# Substitutions in a minibinder against a Castellaniella antitoxin

The target is an antitoxin Xre/MbcA/ParS toxin-binding domain-containing protein from Castellaniella: MNEYMALESVDIIDVVRMGVPALAIDDLARGMGVPSARLITWMGWPVAAIERKIRARSALSKAAGGQVFLLIQLISQIQQMVNESGNPDGFDAAAWLGNWLTELNPALGCVSPGEYMDTAAGFSLLSDTLARMQSGAYV

The starting binder has 85 residues: SKREEFRELLSNITSKGGSQEDFQKFNIYRYLLYLEKELGMSSKEAIKKTREVIENAKDVPSTENFEEKKKRLLKILEEIEKEEQ

Folding the sequences together gives this model.
């Protein structure tokens, strides 16, 4: 199933209340083209603990589930930007974000943007940074 | 121009998936345009600021190939500087 479509705003609230499956992390990492351990580290979670939850097919905590929701929202934001301004045919928003999160970004002090995914404030910074890419400065 | 280069890079990374080098160039040009257009810097000032940011960057433990990525960003910036002269 395409988890991005299944996690629209109302559906996401219901999933968080029921418990976001830890397996979603493995699925997201695969779609983004990054190692699961890397994504887990970026989120600020203990790698071994999360990997055990994935193997057991158990749920993430509400806090960790909320961080997964914020990541899905970033992916959705990029897809929306391409839908509005470009040719969306064949565009893979998850893969694009995985590359963008990995590469050093001078606008963020030349760190990998993925390092900011450990807090809600970090996600807001990433969302603002992506939004400015679409602004009149270069569109 | 930098605006034209940025648009071409954006097209490449959104249509073809982009290489590491494409994303690296994209990040450099995006930052230079930000410094020039939103902060009012000259091209020379923007290049100098960008070089300082890259040179002062510190390795974060989860960053693969940090030193190589840093060198690549500096090389991209040098090539841009030469074209401006």

The target's site includes a helix carrying Trp96 and Trp100, a loop from Glu103 to Ser112, and the tail beyond Met133. Each round makes substitutions in the parent, the best binder so far. All structures and outcomes here are computer predictions, not measurements.

## Round 1: lysine 16 to phenylalanine, phenylalanine 23 to glutamine, asparagine 27 to glutamate

Binding is predicted to worsen. Phe16, in a loop, reaches the target's Val82, Phe91 and Trp96, but the binder shifts. In helix 2, Gln23 keeps only Trp96 from the target groove its predecessor occupied, and Glu27 trades a hydrogen bond to the target's Leu104 backbone for bonds to Trp100 and Asn105.

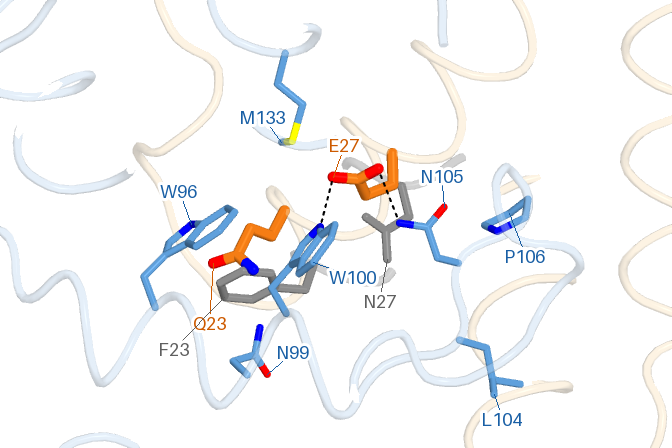
Phe23 to Gln and Asn27 to Glu near target Trp96, Trp100 and Asn105, with old side chains gray, new ones orange and the target blue. The close-ups each come from a single predicted structure, whose polar contacts are dashed; a bond that most other predictions lack is treated as absent in the text.

## Round 2: valine 53 to tyrosine, alanine 57 to tyrosine

Binding-wise, this variant looks severely impaired in the model, which cannot place it reliably. The original small residues, in helix 3 and the following loop, lie against the target's Pro106, Gly109 and Cys110. Two aromatic rings may not fit there.

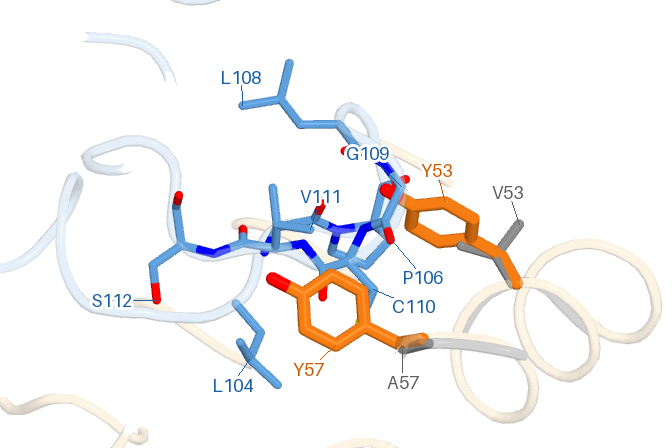
Val53 and Ala57 to Tyr, overlaid on the parent's pose beside target Pro106, Gly109 and Cys110.

## Round 3: tyrosine 31 to lysine, threonine 63 to phenylalanine, phenylalanine 66 to tyrosine

The variant is predicted to fall far short of the parent, and its position is uncertain. Originally, Tyr31 in helix 2 covers the target's Pro106 and Ala107, while Phe66 in helix 4 meets Leu104. Added polarity could spoil either nonpolar contact, or Phe63 could crowd its loop.

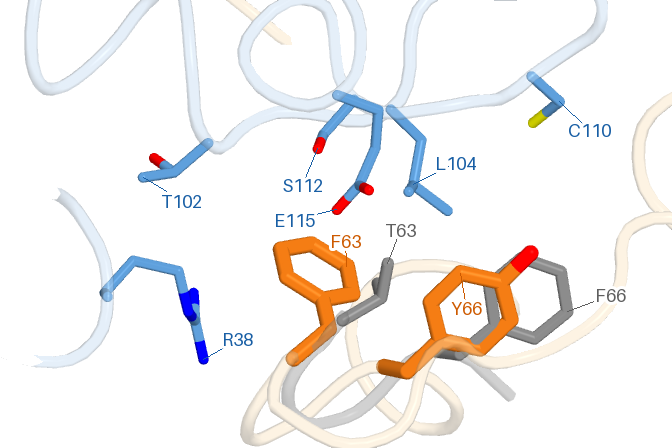
Thr63 to Phe and Phe66 to Tyr near target Leu104, Ser112 and Glu115.

## Round 4: alanine 57 to leucine, threonine 63 to glutamine

This variant should bind much less tightly, by prediction, and again has no dependable placement. Ala57 rests on the target's Cys110, and Thr63 grazes Ser112 and Glu115. Both loop positions have now been enlarged in two poor variants, suggesting limited room at one or both.

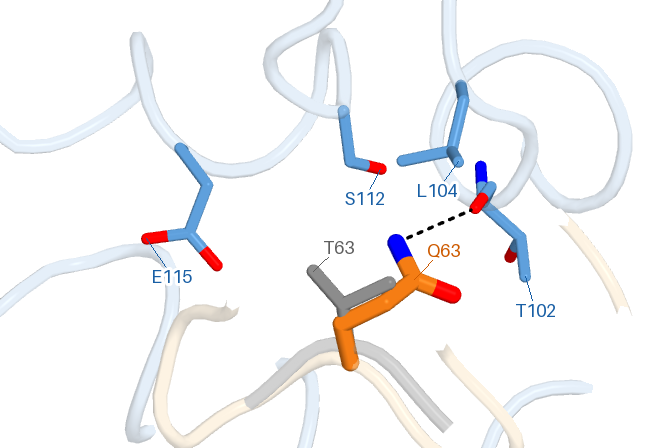
Thr63 to Gln near target Leu104, Ser112 and Glu115.

## Round 5: phenylalanine 6 to tyrosine, valine 60 to serine

Predicted binding improves. In helix 1, Phe6 only brushed the target's Met133, whereas Tyr6 hydrogen-bonds to its backbone and lies against Gly136 and Ala137. In the loop, Ser60 replaces packing on the target's Val111 and Glu115 with a hydrogen bond to Glu115, which binder Thr63 also gains. Both substitutions carry forward.

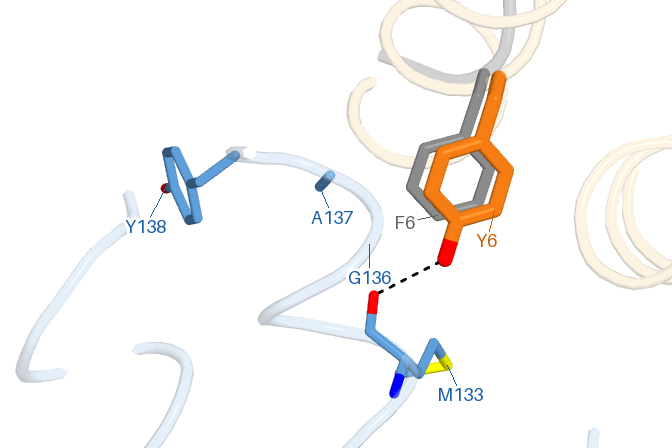
Phe6 to Tyr beside target Met133, Gly136 and Ala137.

## Round 6: isoleucine 13 to valine, glutamine 24 to glycine, serine 62 to alanine

The computed interaction is impaired. Val13 preserves helix 1's contacts with the target's Trp96, but Gly24 and Ala62 lose hydrogen bonds to the target's Glu103 and Glu115. The backbone at 62 also switches partner, from Arg38 to Trp42. Glycine may additionally loosen helix 2.

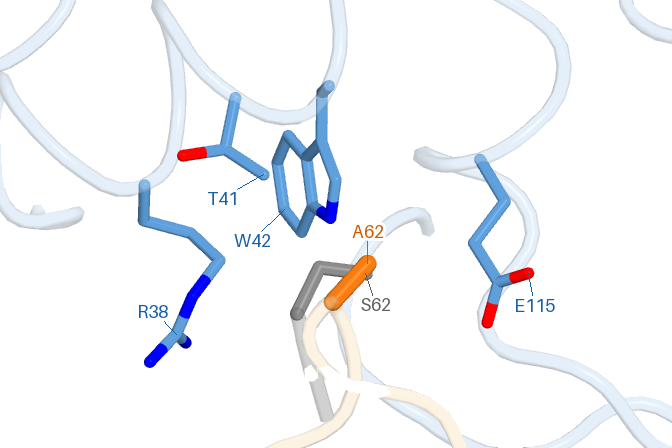
Ser62 to Ala among target Arg38, Trp42 and Glu115.

## Round 7: isoleucine 13 to leucine, leucine 39 to glutamate, valine 53 to threonine

The variant performs like the parent in the model, so the parent stays. Leu13 keeps a backbone hydrogen bond to the target's Trp96 but loses the packing. Thr53, similar in shape to valine, holds the target's Pro106 while releasing Gly109. Position 39, in helix 2, has no lasting contact either way.

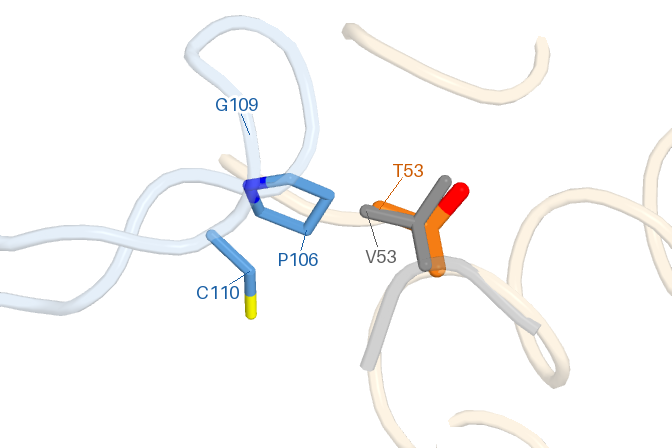
Val53 to Thr beside target Pro106 and Gly109.

## Round 8: isoleucine 13 to leucine, phenylalanine 23 to tryptophan, alanine 57 to glycine

This variant is expected to bind more tightly and becomes the parent. Trp23 meets the same target residues as phenylalanine (Trp96, Asn99, Trp100 and Glu103), but its broader ring may fill the groove better. Leu13 and Gly57 both lighten their contacts, with the target's Trp96 and Cys110 respectively. No substitution can take sole credit.

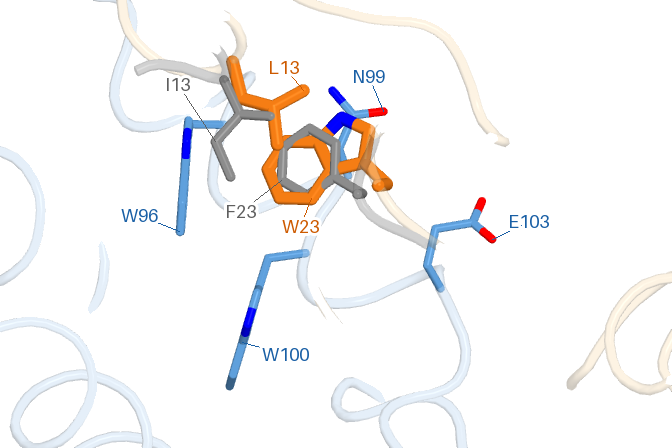
Phe23 to Trp and Ile13 to Leu near target Trp96 and Trp100.

## Round 9: threonine 14 to isoleucine, arginine 30 to asparagine, isoleucine 54 to valine

Modelled binding improves, and all three substitutions are kept. In helix 1, Ile14 meets the target's Val82 and Phe91 as threonine did, but is a better chemical match for that greasy patch. Val54 still touches the target's Cys110. Asn30, in helix 2, gives up a hydrogen bond to the target's Arg132 backbone and most contact with Met133, so the contacts alone do not explain the gain.

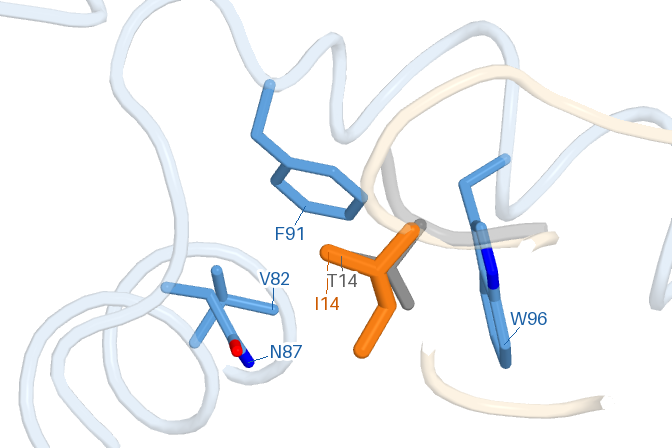
Thr14 to Ile beside target Val82 and Phe91.

## Round 10: arginine 3 to glutamate, tryptophan 23 to phenylalanine, serine 62 to glycine

Binding-wise, the prediction is worse. Glu3, in helix 1, loses arginine's hold on the target's final residue, Val139, whose terminal carboxylate could repel it. Gly62 trades the bond to the target's Glu115 for a backbone bond to Trp42. Phe23 keeps the same partners with a smaller ring.

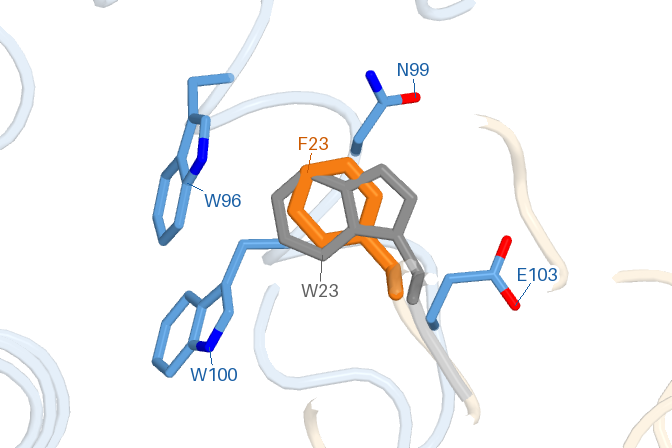
Trp23 to Phe against target Trp96, Asn99, Trp100 and Glu103.

## Round 11: glutamine 24 to methionine, serine 60 to valine

The model rates this variant level with the parent, which stays. Position 24 only skims the target's Glu103 either way. Val60 packs against the target's Glu115, while the hydrogen bonds from binder positions 60 and 63 disappear. That tolerance hints that Tyr6 mattered more than Ser60 in round 5.

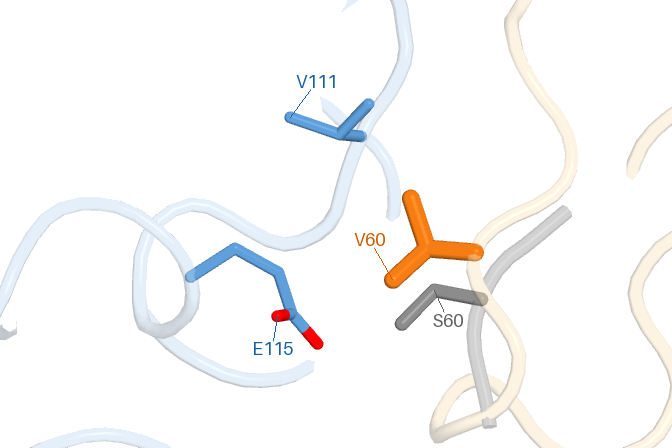
Ser60 to Val beside target Val111 and Glu115.

## Round 12: arginine 3 to methionine, isoleucine 14 to valine

Predicted binding should be about as tight as the parent's, and neither substitution is kept. Met3 leaves the target's Val139 for Tyr138, so arginine's hydrogen bond appears replaceable. Val14, still branched and nonpolar, retains the target's Val82 and Phe91.

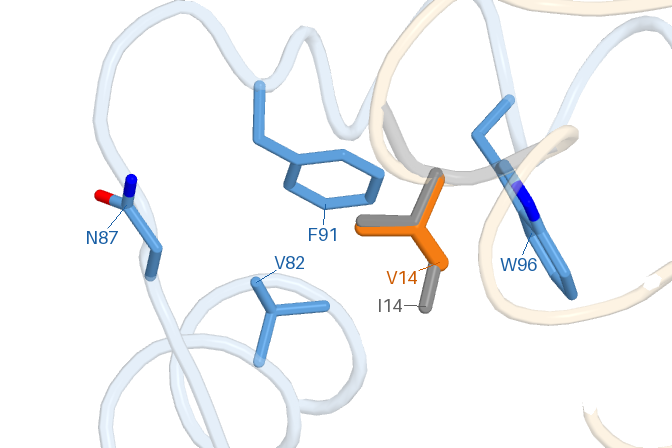
Ile14 to Val beside target Val82 and Phe91.

## Round 13: leucine 13 to isoleucine, isoleucine 14 to lysine, lysine 69 to glutamine

Computed binding holds, leaving the parent in place. Ile13 regains packing on the target's Trp96. Lys14 loses the target's Val82 but keeps Phe91, plausibly through its hydrocarbon stem. In helix 4, Gln69 lies against the target's Leu104 as lysine did.

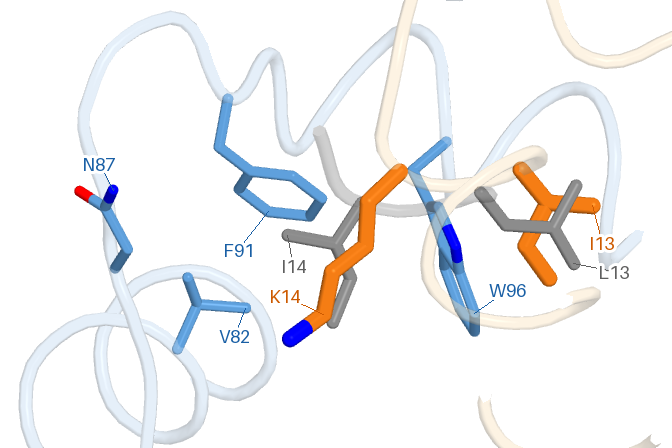
Ile14 to Lys and Leu13 to Ile near target Phe91 and Trp96.

## Round 14: phenylalanine 26 to histidine, glutamate 64 to aspartate, lysine 69 to glutamine

The modelled interaction is sharply impaired. In helix 2, Phe26 spans the target's Trp96 and Met133, but the smaller, more polar histidine reaches only Met133. Helix 1 also loses contacts with the target's tail. Asp64 keeps the loop's salt bridge to the target's Arg38, and Gln69, tolerated last round, adds a bond to Leu104. His26 is therefore the likeliest cause.

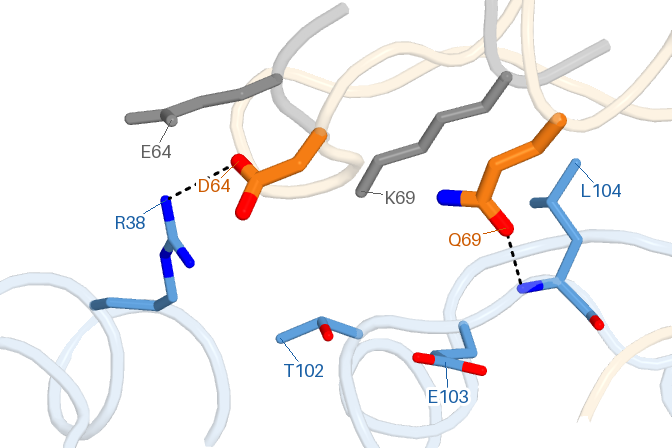
Lys69 to Gln and Glu64 to Asp near target Leu104 and Arg38.

## Round 15: isoleucine 14 to proline, valine 54 to isoleucine

This variant underperforms the parent in the prediction. Pro14 lets go of the target's Val82 and Phe91, and binder Arg3 and Tyr6 lose their hydrogen bonds to the tail, perhaps because proline distorts helix 1. Ile54 still meets the target's Cys110.

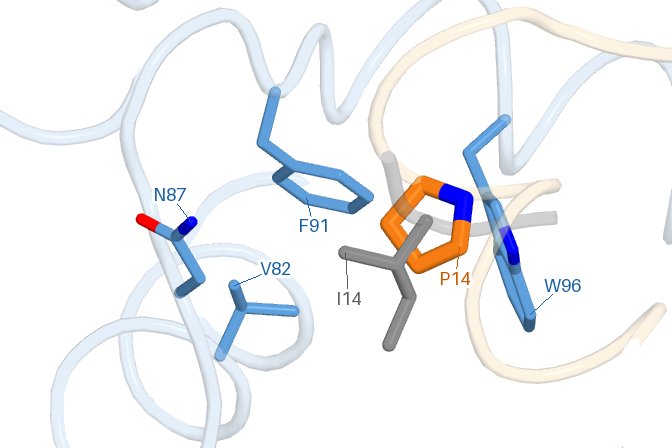
Ile14 to Pro near target Val82 and Phe91.

## Round 16: leucine 13 to tyrosine, asparagine 30 to phenylalanine, valine 54 to isoleucine

The variant is expected to bind less tightly. Yet all three larger side chains add contact with the target: Tyr13 with Trp96, Phe30 with Ala107, Thr129, Arg132 and Met133, and Ile54 with Pro106. The contacts offer no clear explanation, though crowding is possible.

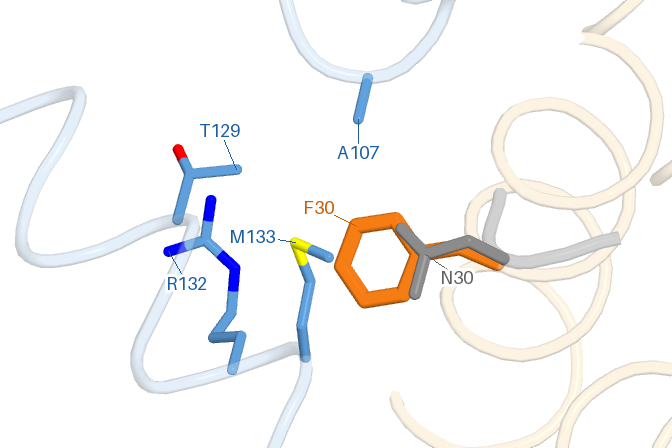
Asn30 to Phe among target Ala107, Thr129, Arg132 and Met133.

## Round 17: arginine 7 to methionine, isoleucine 14 to methionine, tryptophan 23 to tyrosine

Predicted binding worsens. In helix 1, Met7 cannot make arginine's hydrogen bond to the target's Ala137 backbone, although Met14 extends to Trp96. Tyr23 loses the target's Trp100, and binder Phe26 slips off Trp96, suggesting a less well-filled groove.

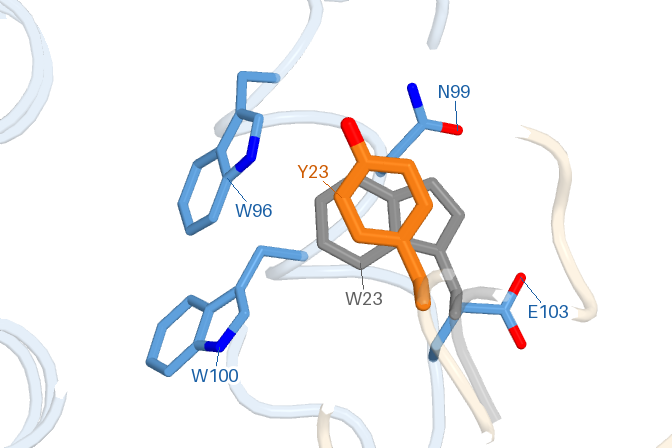
Trp23 to Tyr near target Trp96 and Trp100.

## The resulting design

The best design comes from round 9 and carries the substitutions of rounds 5, 8 and 9. Its interface is confidently modelled, and it is predicted to bind far better than the starting design.

Its sequence is: SKREEYRELLSNLISKGGSQEDWQKFNIYNYLLYLEKELGMSSKEAIKKTREVVENGKDSPSTENFEEKKKRLLKILEEIEKEEQ

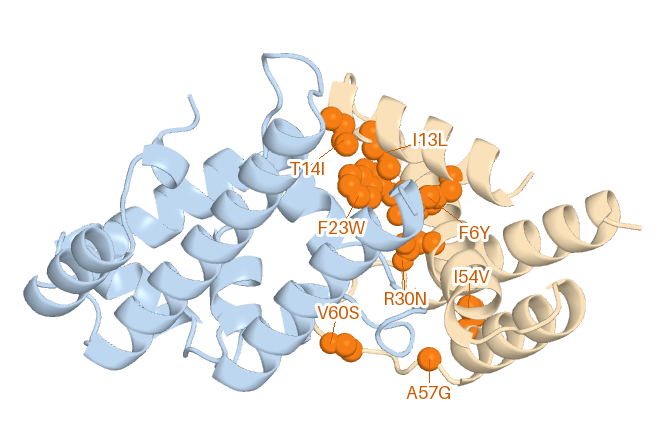
The final complex, with the target pale blue, the binder pale orange and side chains that differ from the start as orange spheres.

## What this target wants

Substitutions came in groups, so single-position preferences are inferences. The predictions favor an aromatic core on the binder, with Trp23 against the target's Trp96 and Trp100, and Phe26 spanning Trp96 and Met133. Binder Tyr31 covers the target's Pro106 and Ala107, while Asn27, Phe66 and Leu73 meet Leu104.

Around that core, they favor hydrogen-bond donors: binder Tyr6 and Arg7 for the backbone of the target's tail, and Ser62 and Thr63 near its Glu115. An acid at binder position 64 pairs with the target's Arg38, and a side chain with a nonpolar stretch at 14 suits its Phe91.

Small binder residues at 53, 54 and 57 suit the target's loop around Cys110. The predictions argue against bulk there or at 30 and 63, polar replacements at 23 and 26, proline at 14 and an acid at 3.